# Reading the interface between a minibinder and an epimerase/dehydratase

The target is an NAD-dependent epimerase/dehydratase domain-containing protein from a Poribacteria bacterium.

Target sequence: MNILITSAASDLAQELASTLSGEHQIRLTDLVDVETDLEFVRSDLGHDEATNKLVQGIDAIVHVAQLPPSVLAESSQPENTEIDFQTRCTYNLLMAAVEENVPRAIYASTLHLFDSHDEEWTVTEVWRPRPSTDASILSKYLGEFTCREFAREGHMKIACLRLGTLITAEAAANQPFDSTWLEMNDAVHAFECALNTSGERRWEIYHIQSEFPNSRFFINKAKASLEFNPQFSV

Starting minibinder, 84 residues: GMSYKELVKKAKKLNKLGRKGKLEEAKEILEEIIEKAEEVNEELAELVKRKLEEVNEDNVFEVAVDVLDAVLEAASKDPDYKED

The two are predicted to dock like this:
Amino acid sequence: MNILITSAASDLAQELASTLSGEHQIRLTDLVDVETDLEFVRSDLGHDEATNKLVQGIDAIVHVAQLPPSVLAESSQPENTEIDFQTRCTYNLLMAAVEENVPRAIYASTLHLFDSHDEEWTVTEVWRPRPSTDASILSKYLGEFTCREFAREGHMKIACLRLGTLITAEAAANQPFDSTWLEMNDAVHAFECALNTSGERRWEIYHIQSEFPNSRFFINKAKASLEFNPQFSV
Amino acid sequence: GMSYKELVKKAKKLNKLGRKGKLEEAKEILEEIIEKAEEVNEELAELVKRKLEEVNEDNVFEVAVDVLDAVLEAASKDPDYKED
């Protein structure tokens, strides 16, 4: 497949590109320049012909949707920048994708949508998020709403992966256990599963984290529907 | 509806008990959920009865999660139910 991966400066996008480039043609994009041997196009995801060209010939979009920390640090209004990126920029990307007949996207959301819920509860995809007014969390929920509407209109199939707290196995060994961890290899595996799943519905939400006993987030939907098989343990 | 509000409250209590592995307390709440569900949603009541028959020390966590999901899904179809 020809795969566009957004937020190329992020660790997740780099690990996805490294793994997927063995079997797929990868195009990377970000708001900032990224040093890479893969095809890279700098883009602000504007409402313009450059965004249409960015998605031309793409079979699937992996919208990692992570702003570079430098962009946030330089912003005079970082909350507005986060909301704008997850809403307006996601809208522009998906509108261009529809116009260019891109059939699929995967949106990287967050399990932190549930941070305000009682931590004693075990949460599933049936639960209604309560993101609060934290702009970094609220913006992901607004991004989910944006993606859902494009999927409902039937022009694209969109999988929403609500990711746990990303961590490497090495970093996890040097920190107190966090039951919301999603180890990097497990994260990449979840995206591979979502890319390889045929017959998926127009819009689906999957909770994705590494598997721990009695964890706060129940991942059985991803295990059953995507064949997600997380391997990380502590 | 108000009847789904009570069911959701009971099923959230069940969720906490199941996470802690409290099998006997979970069974008591499951029986209460069945009784209430029989008043408003026979299909939900039958599902929860099957879960009560299956529940044990090894699966109480998963049973509790599945029952709360079933209750929430049923409640979401009732236009009178408002999630708190």
């Amino acid at each position: 497949m020809n795969i566009l991966i957004t937020s190329a400066a992020s660790d997740l996008a780099q690990e996805l590109a490294s793994t997927l480039s063995g079997e797929h043609q990868i195009r990377l994009t970000d708001l900032v320049d990224v040093e890479t041997d893969l095809e890279f196009v700098r883009s602000d995801l504007g409402h313009d012909e450059a965004t249409n060209k960015l998605v031309q010939g793409i079979d699937a979009i992996v919208h990692v949707a992570q702003l570079p920390p430098s962009v946030l640090a330089e912003s005079s209004q970082p909350e507005n920048t986060e909301i704008d990126f997850q809403t307006r920029c996601t809208y522009n990307l998906l509108m261009a994708a529809v116009e260019e007949n891109v059939p699929r996207a995967i949106y990287a959301s967050t399990l932190h949508l549930f941070d305000s819920h009682d931590e004693e509860w075990t949460v599933t995809e049936v639960w209604r998020p309560r993101p609060s007014t934290d702009a970094s969390i609220l913006s992901k929920y607004l991004g989910e709403f944006t993606c859902r509407e494009f999927a409902r209109e039937g022009h694209m199939k969109i999988a929403c992966l609500r990711l746990g707290t990303l961590i490497t196995a090495e970093a996890a060994a040097n920190q107190p256990f966090d039951s919301t961890w999603l180890e990097m290899n497990d994260a990449v595996h979840a995206f591979e599963c979502a890319l390889n799943t045929s017959g998926e519905r127009r819009w689906e939400i999957y909770h994705i984290q590494s598997e721990f006993p009695n964890s706060r987030f129940f991942i059985n939907k991803a295990k059953a529907s995507l064949e997600f098989n997380p391997q990380f343990s502590v | 509806g108000m009847s789904y509000k009570e069911l959701v409250k009971k099923a959230k209590k069940l969720n906490k008990l199941g996470r802690k592995g409290k099998l006997e307390e979970a069974k008591e709440i499951l029986e209460e959920i069945i009784e209430k569900a029989e008043e408003v949603n026979e299909e939900l009541a039958e599902l929860v009865k099957r879960k009560l028959e299956e529940v044990n020390e090894d699966n109480v966590f998963e049973v509790a999660v599945d029952v709360l999901d079933a209750v929430l899904e049923a409640a979401s179809k009732d236009p009178d139910y408002k999630e708190d």

The site consists mostly of target loops, spanning D118 to R130 and N214 to F218, which face binder helices 1 and 4 and the binder's tail. Below, residues numbered above 100 are the target's, and the rest are the binder's. All structures and binding effects are computed, and none has been tested experimentally.

Each mutant is made from the template, the best design so far.

## The contact helices and the tail

Is K to F at position 16, with D to V at position 69, a gain, a loss or neutral for binding?

Prediction: A large loss. In the template, K16 forms a salt bridge with target D118 and rests against E120 and W121, while D69 hydrogen-bonds to T124. The hydrophobic replacements can make neither polar link, but the mutant has no reliable modelled placement, and the edits cannot be judged separately.

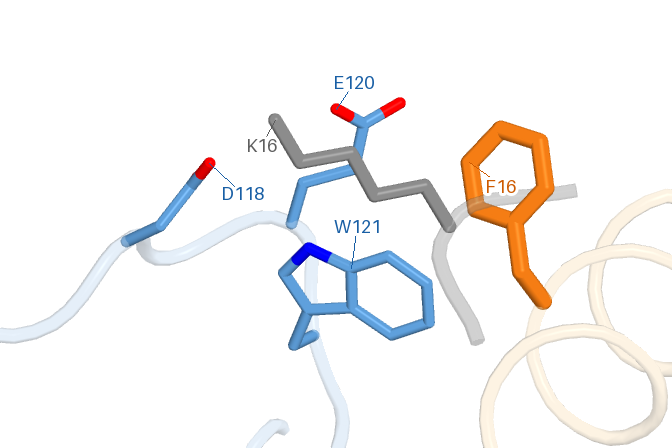
K to F at position 16 near target D118, E120 and W121, with the old side chain gray, the new one orange and target residues blue. In every panel, a dashed line is a polar contact in that particular model; the description keeps to bonds found in a majority of the models.

Should D to W at position 84 be avoided?

Prediction: Not necessarily; it is about neutral, and the template stays. D84 hydrogen-bonds through its backbone to target R130, whereas tryptophan finds no lasting contact. That bond may contribute little.

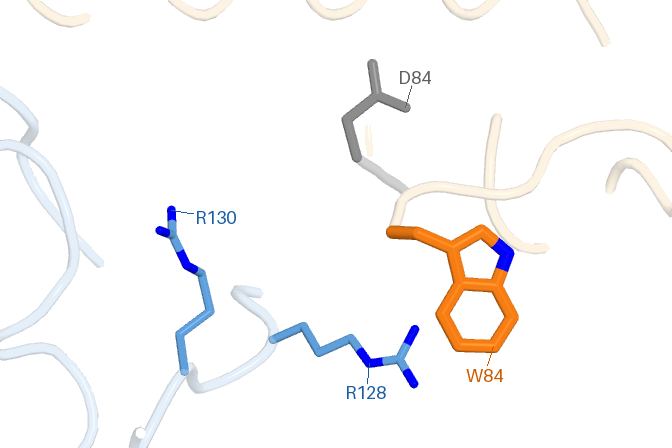
D to W at position 84, near target R128 and R130.

With K to R at position 20, D to V at position 69 and E to L at position 83, is binding tightened or loosened?

Prediction: Greatly loosened, by the look of it. The template's K20 pairs with target E120, and E83 lies against R128; the mutant cannot be placed with confidence. Both mutants carrying V69 fare badly, which casts suspicion on losing the T124 hydrogen bond without isolating it.

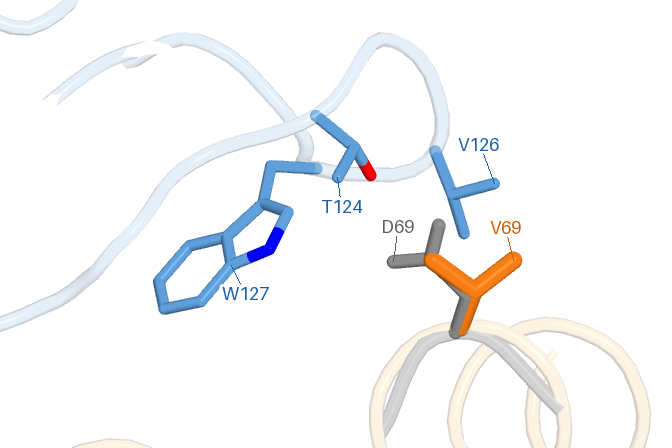
D to V at position 69, overlaid on the template's pose, with target T124, V126 and W127.

Is D to E at position 84 an upgrade or a downgrade?

Prediction: Neither; a sideways move that is not kept. The bond to target R130 survives, as is reasonable for one made by the binder's backbone.

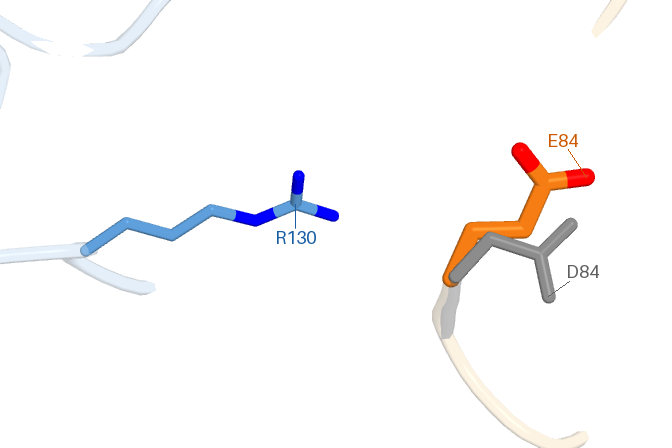
D to E at position 84, beside target R130.

How would you label I to E at position 29, F to H at position 61 and E to D at position 83: gain, loss or neutral?

Prediction: Gain, and all three edits enter the template. H61 keeps phenylalanine's packing against target T122, N214 and F218 and adds a hydrogen bond to T122. E29 has no stable target contact, and D83 only grazes R128 and R130. The polar ring is a plausible cause, though it is not tested alone.

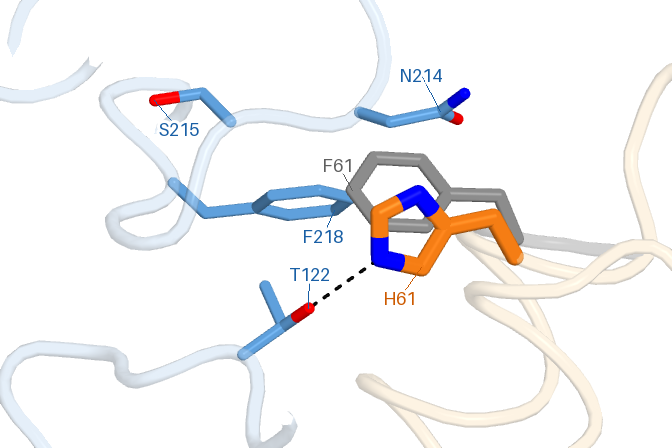
F to H at position 61, among target T122, N214, S215 and F218.

Should S to T at position 3, with K to E at position 82, be avoided?

Prediction: No, it boosts binding, and both edits are carried forward. Neither loop position holds a target contact before or after. Binder K16 gains packing against target D118, but the contacts do not explain how these edits help.

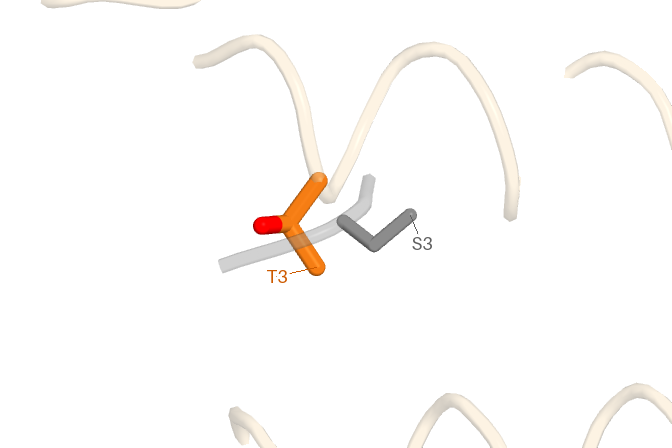
S to T at position 3, with no target residue close enough to draw.

## Around the target loop from E119 to W127

Do N to H at position 15, R to M at position 19 and D to Q at position 84 tighten or loosen binding?

Prediction: They seem to loosen it sharply, and no dependable complex emerges. In the template, N15 hydrogen-bonds to the target backbone at T122, and R19 does so at E119, E120, W121 and N214. Methionine cannot reproduce arginine's network. Since position 84 tolerates other edits, the helix 1 changes are the likelier causes.

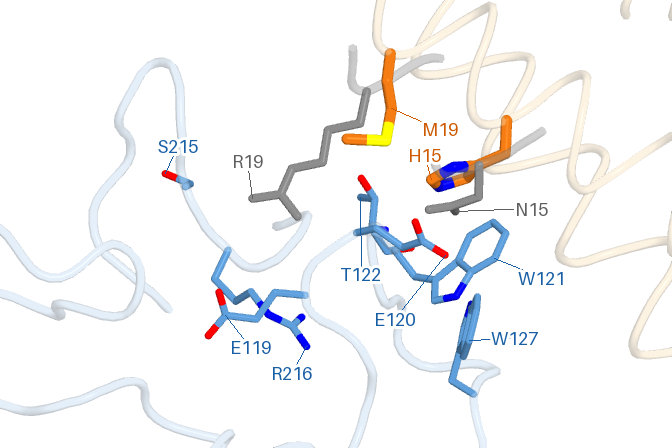
R to M at position 19 and N to H at position 15, with target E119 to T122, W127, S215 and R216.

Is K to M at position 12 an upgrade or a downgrade?

Prediction: A downgrade. Methionine touches target W121 and W127, where this template's lysine touches only W121. However, binder N15 loses its packing against W121, and K16 its packing against D118. An added hydrophobic contact may not repay disturbing the neighbours.

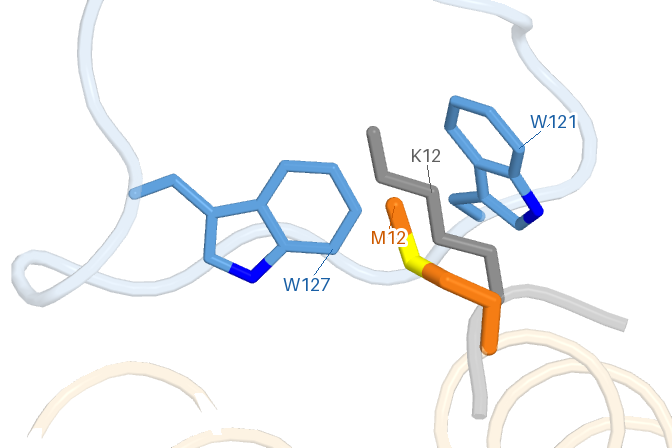
K to M at position 12, beside target W121 and W127.

Does R to K at position 19, with D to S at position 69, count as gain, loss or neutral?

Prediction: Loss. Lysine trades arginine's backbone network for hydrogen bonds to target T122 and the S215 backbone. Serine still bonds to T124 but gives up packing against T124 and V126, and binder N15, K16 and H61 also lose some packing. Keeping the charge at 19 and the bond at 69 is apparently insufficient.

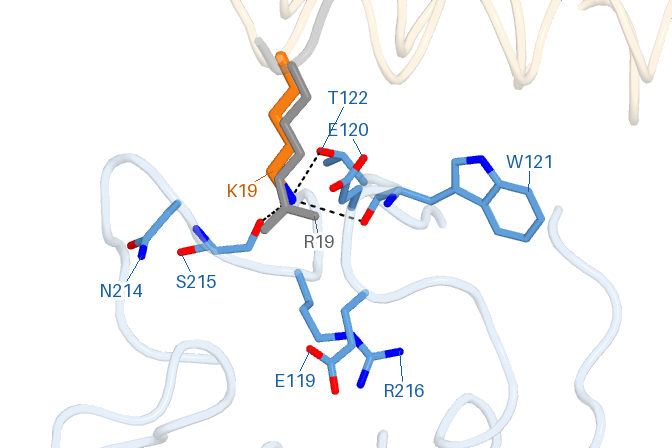
R to K at position 19, with target E119 to T122 and N214 to R216.

Should L to A at position 68 be avoided?

Prediction: No, it boosts binding greatly and joins the template. Leucine leans on target W127, while alanine makes no steady contact. Binder N15 now packs against W127 instead of W121, and D69 gains a hydrogen bond to W127, although L72 loses touch with V126. Removing bulk probably lets the tryptophan settle against more suitable partners.

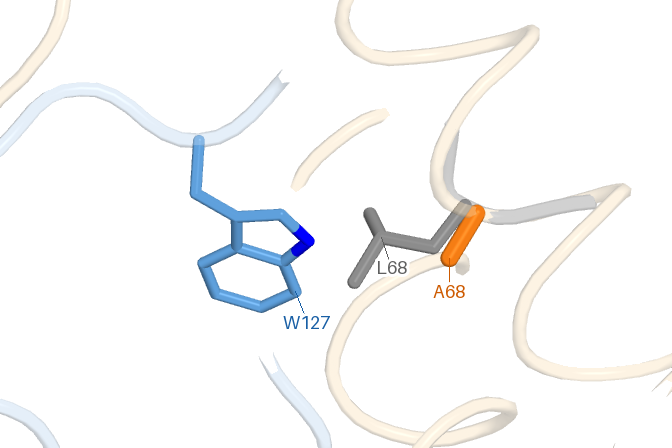
L to A at position 68, beside target W127.

With R to E at position 19, H to S at position 61 and D to E at position 84, is binding tightened or loosened?

Prediction: Much loosened, it appears, and the binder sits differently. E19 lies against target T122 and F218 without arginine's backbone bonds, while S61 and E84 have no lasting contacts. Glutamate cannot donate those bonds and may be repelled by target E119 and E120.

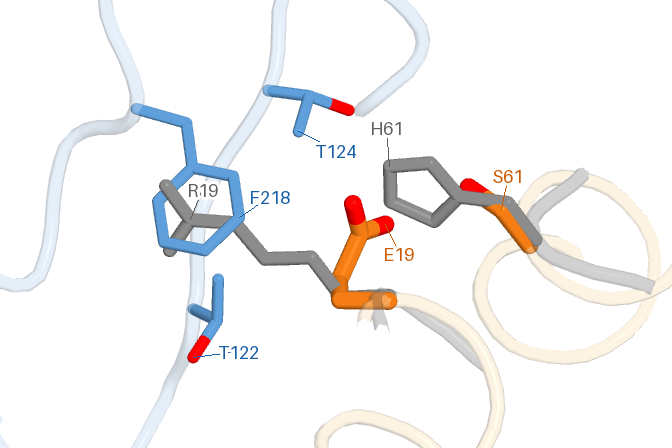
R to E at position 19 and H to S at position 61, with the old binder overlaid on the new pose near target T122, T124 and F218.

## The surfaces facing V126, T122 and F218

Is the mutant with T to S at position 3, I to V at position 33 and E to K at position 73 an upgrade or a downgrade?

Prediction: Neither, so the template stands. Positions 3 and 33 still make no steady target contact. K73 rests on target V126, which glutamate only brushes, while binder E62 loses contact with F218. These contacts may be peripheral.

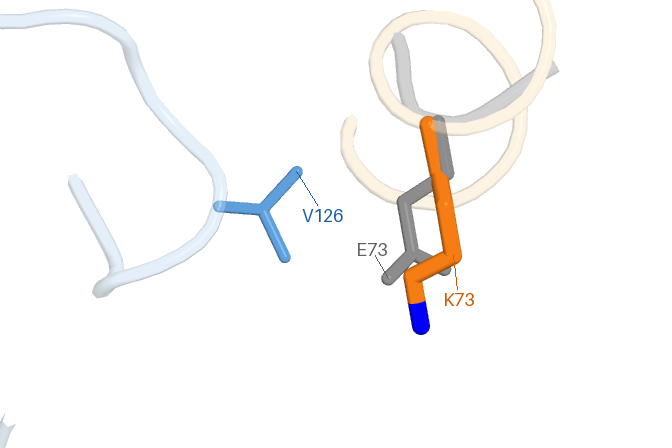
E to K at position 73, beside target V126.

Which label fits N to T at position 15 with V to H at position 65: gain, loss or neutral?

Prediction: A large loss, with no trustworthy bound arrangement. The template's N15 bonds to the target T122 backbone and touches W127, while V65 fits against T122 and F218. Threonine may fall short, histidine may crowd the site, or both.

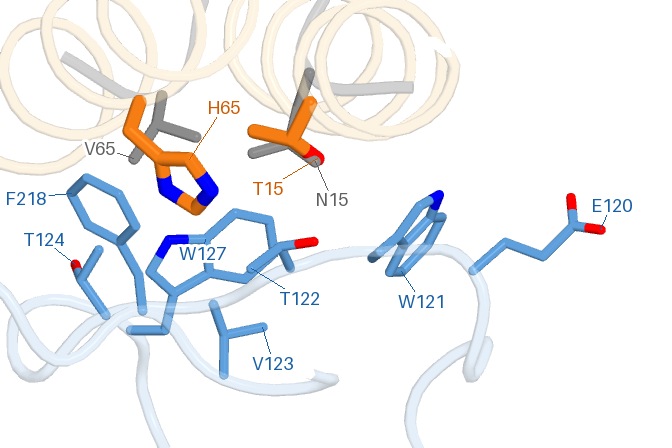
N to T at position 15 and V to H at position 65, with target E120 to T124, W127 and F218.

Should the combination of K to W at position 12, R to N at position 19 and D to Q at position 83 be avoided?

Prediction: Yes, binding drops. W12 keeps lysine's contacts with target W121 and W127, and Q83 lies against R128. The short N19 retains only the backbone bond to E120, making the reduced network a likely cause.

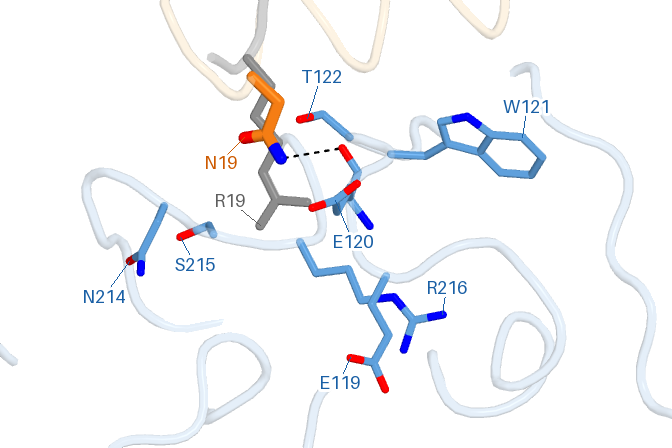
R to N at position 19, with target E119 to T122 and N214 to R216.

With E to R at position 62, is binding tightened or loosened?

Prediction: Seemingly neither, and the edit is not kept. Glutamate packs against target F218, while arginine merely skims it. Charge here appears to matter little.

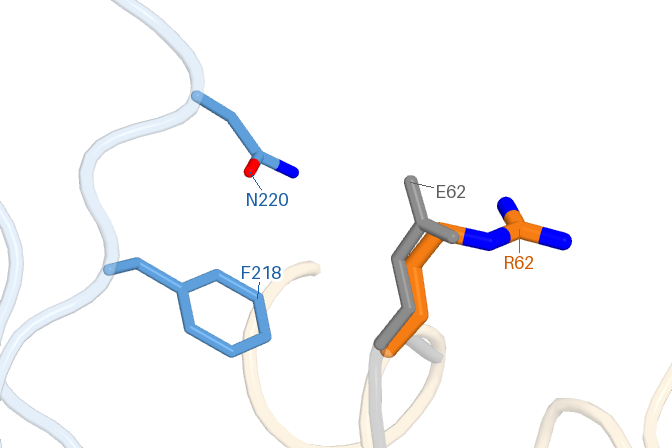
E to R at position 62, near target F218 and N220.

Do R to H at position 19, V to L at position 65 and E to V at position 73 make an upgrade or a downgrade?

Prediction: A downgrade. L65 keeps valine's partners and V73 rests on target V126. H19 bonds to T122 but lacks arginine's backbone network, which may again be the main cost. Binder K12 gains a backbone bond to W121, while K16 and H61 lose packing against D118 and F218, respectively.

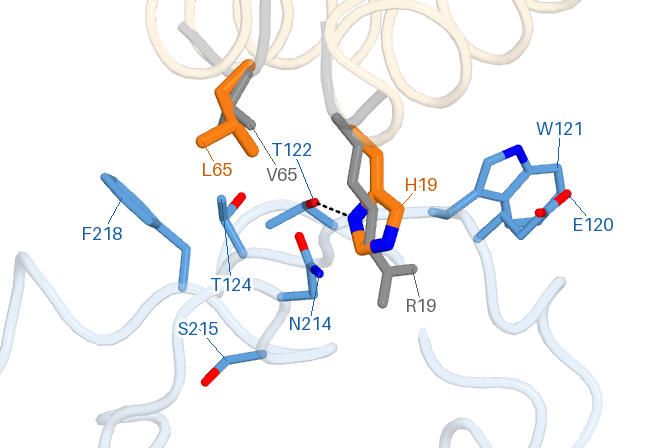
R to H at position 19 and V to L at position 65, with target residues including E120, T122, N214 and F218.

## The whole interface

The best design is the template after L to A at position 68, which also carries T3, E29, H61, E82 and D83. It is predicted to bind far better than the start, with a confidently modelled interface.

Final sequence: GMTYKELVKKAKKLNKLGRKGKLEEAKEELEEIIEKAEEVNEELAELVKRKLEEVNEDNVHEVAVDVADAVLEAASKDPDYEDD

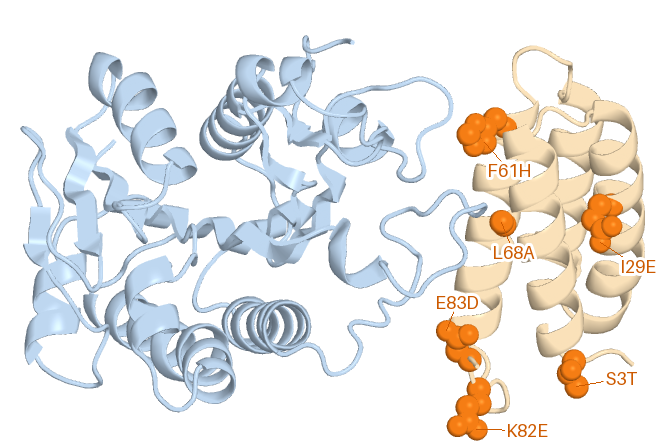
The final complex, with the target pale blue, the binder pale orange and side chains that differ from the start as orange spheres.

On helix 1, the predictions favor arginine at 19 and asparagine at 15 to hydrogen-bond with the target's loop backbone. Lysines at 16 and 20 complement target D118 and E120, and lysine is preferred to methionine at 12. On helix 4, they favor histidine at 61 and compact valine at 65 against T122 and F218, plus aspartate at 69 bonding to T124 and W127. Small alanine at 68, the clearest single improvement, appears to make room for W127, which L72 still touches. Positions 62, 73 and 84 look tolerant.

The predictions discourage replacing R19, restoring leucine's bulk at 68, or putting hydrophobic residues at 16 and 69. The preferences at 15, 16, 19, 20, 61, 65 and 69 rest on combined edits and are correspondingly less certain.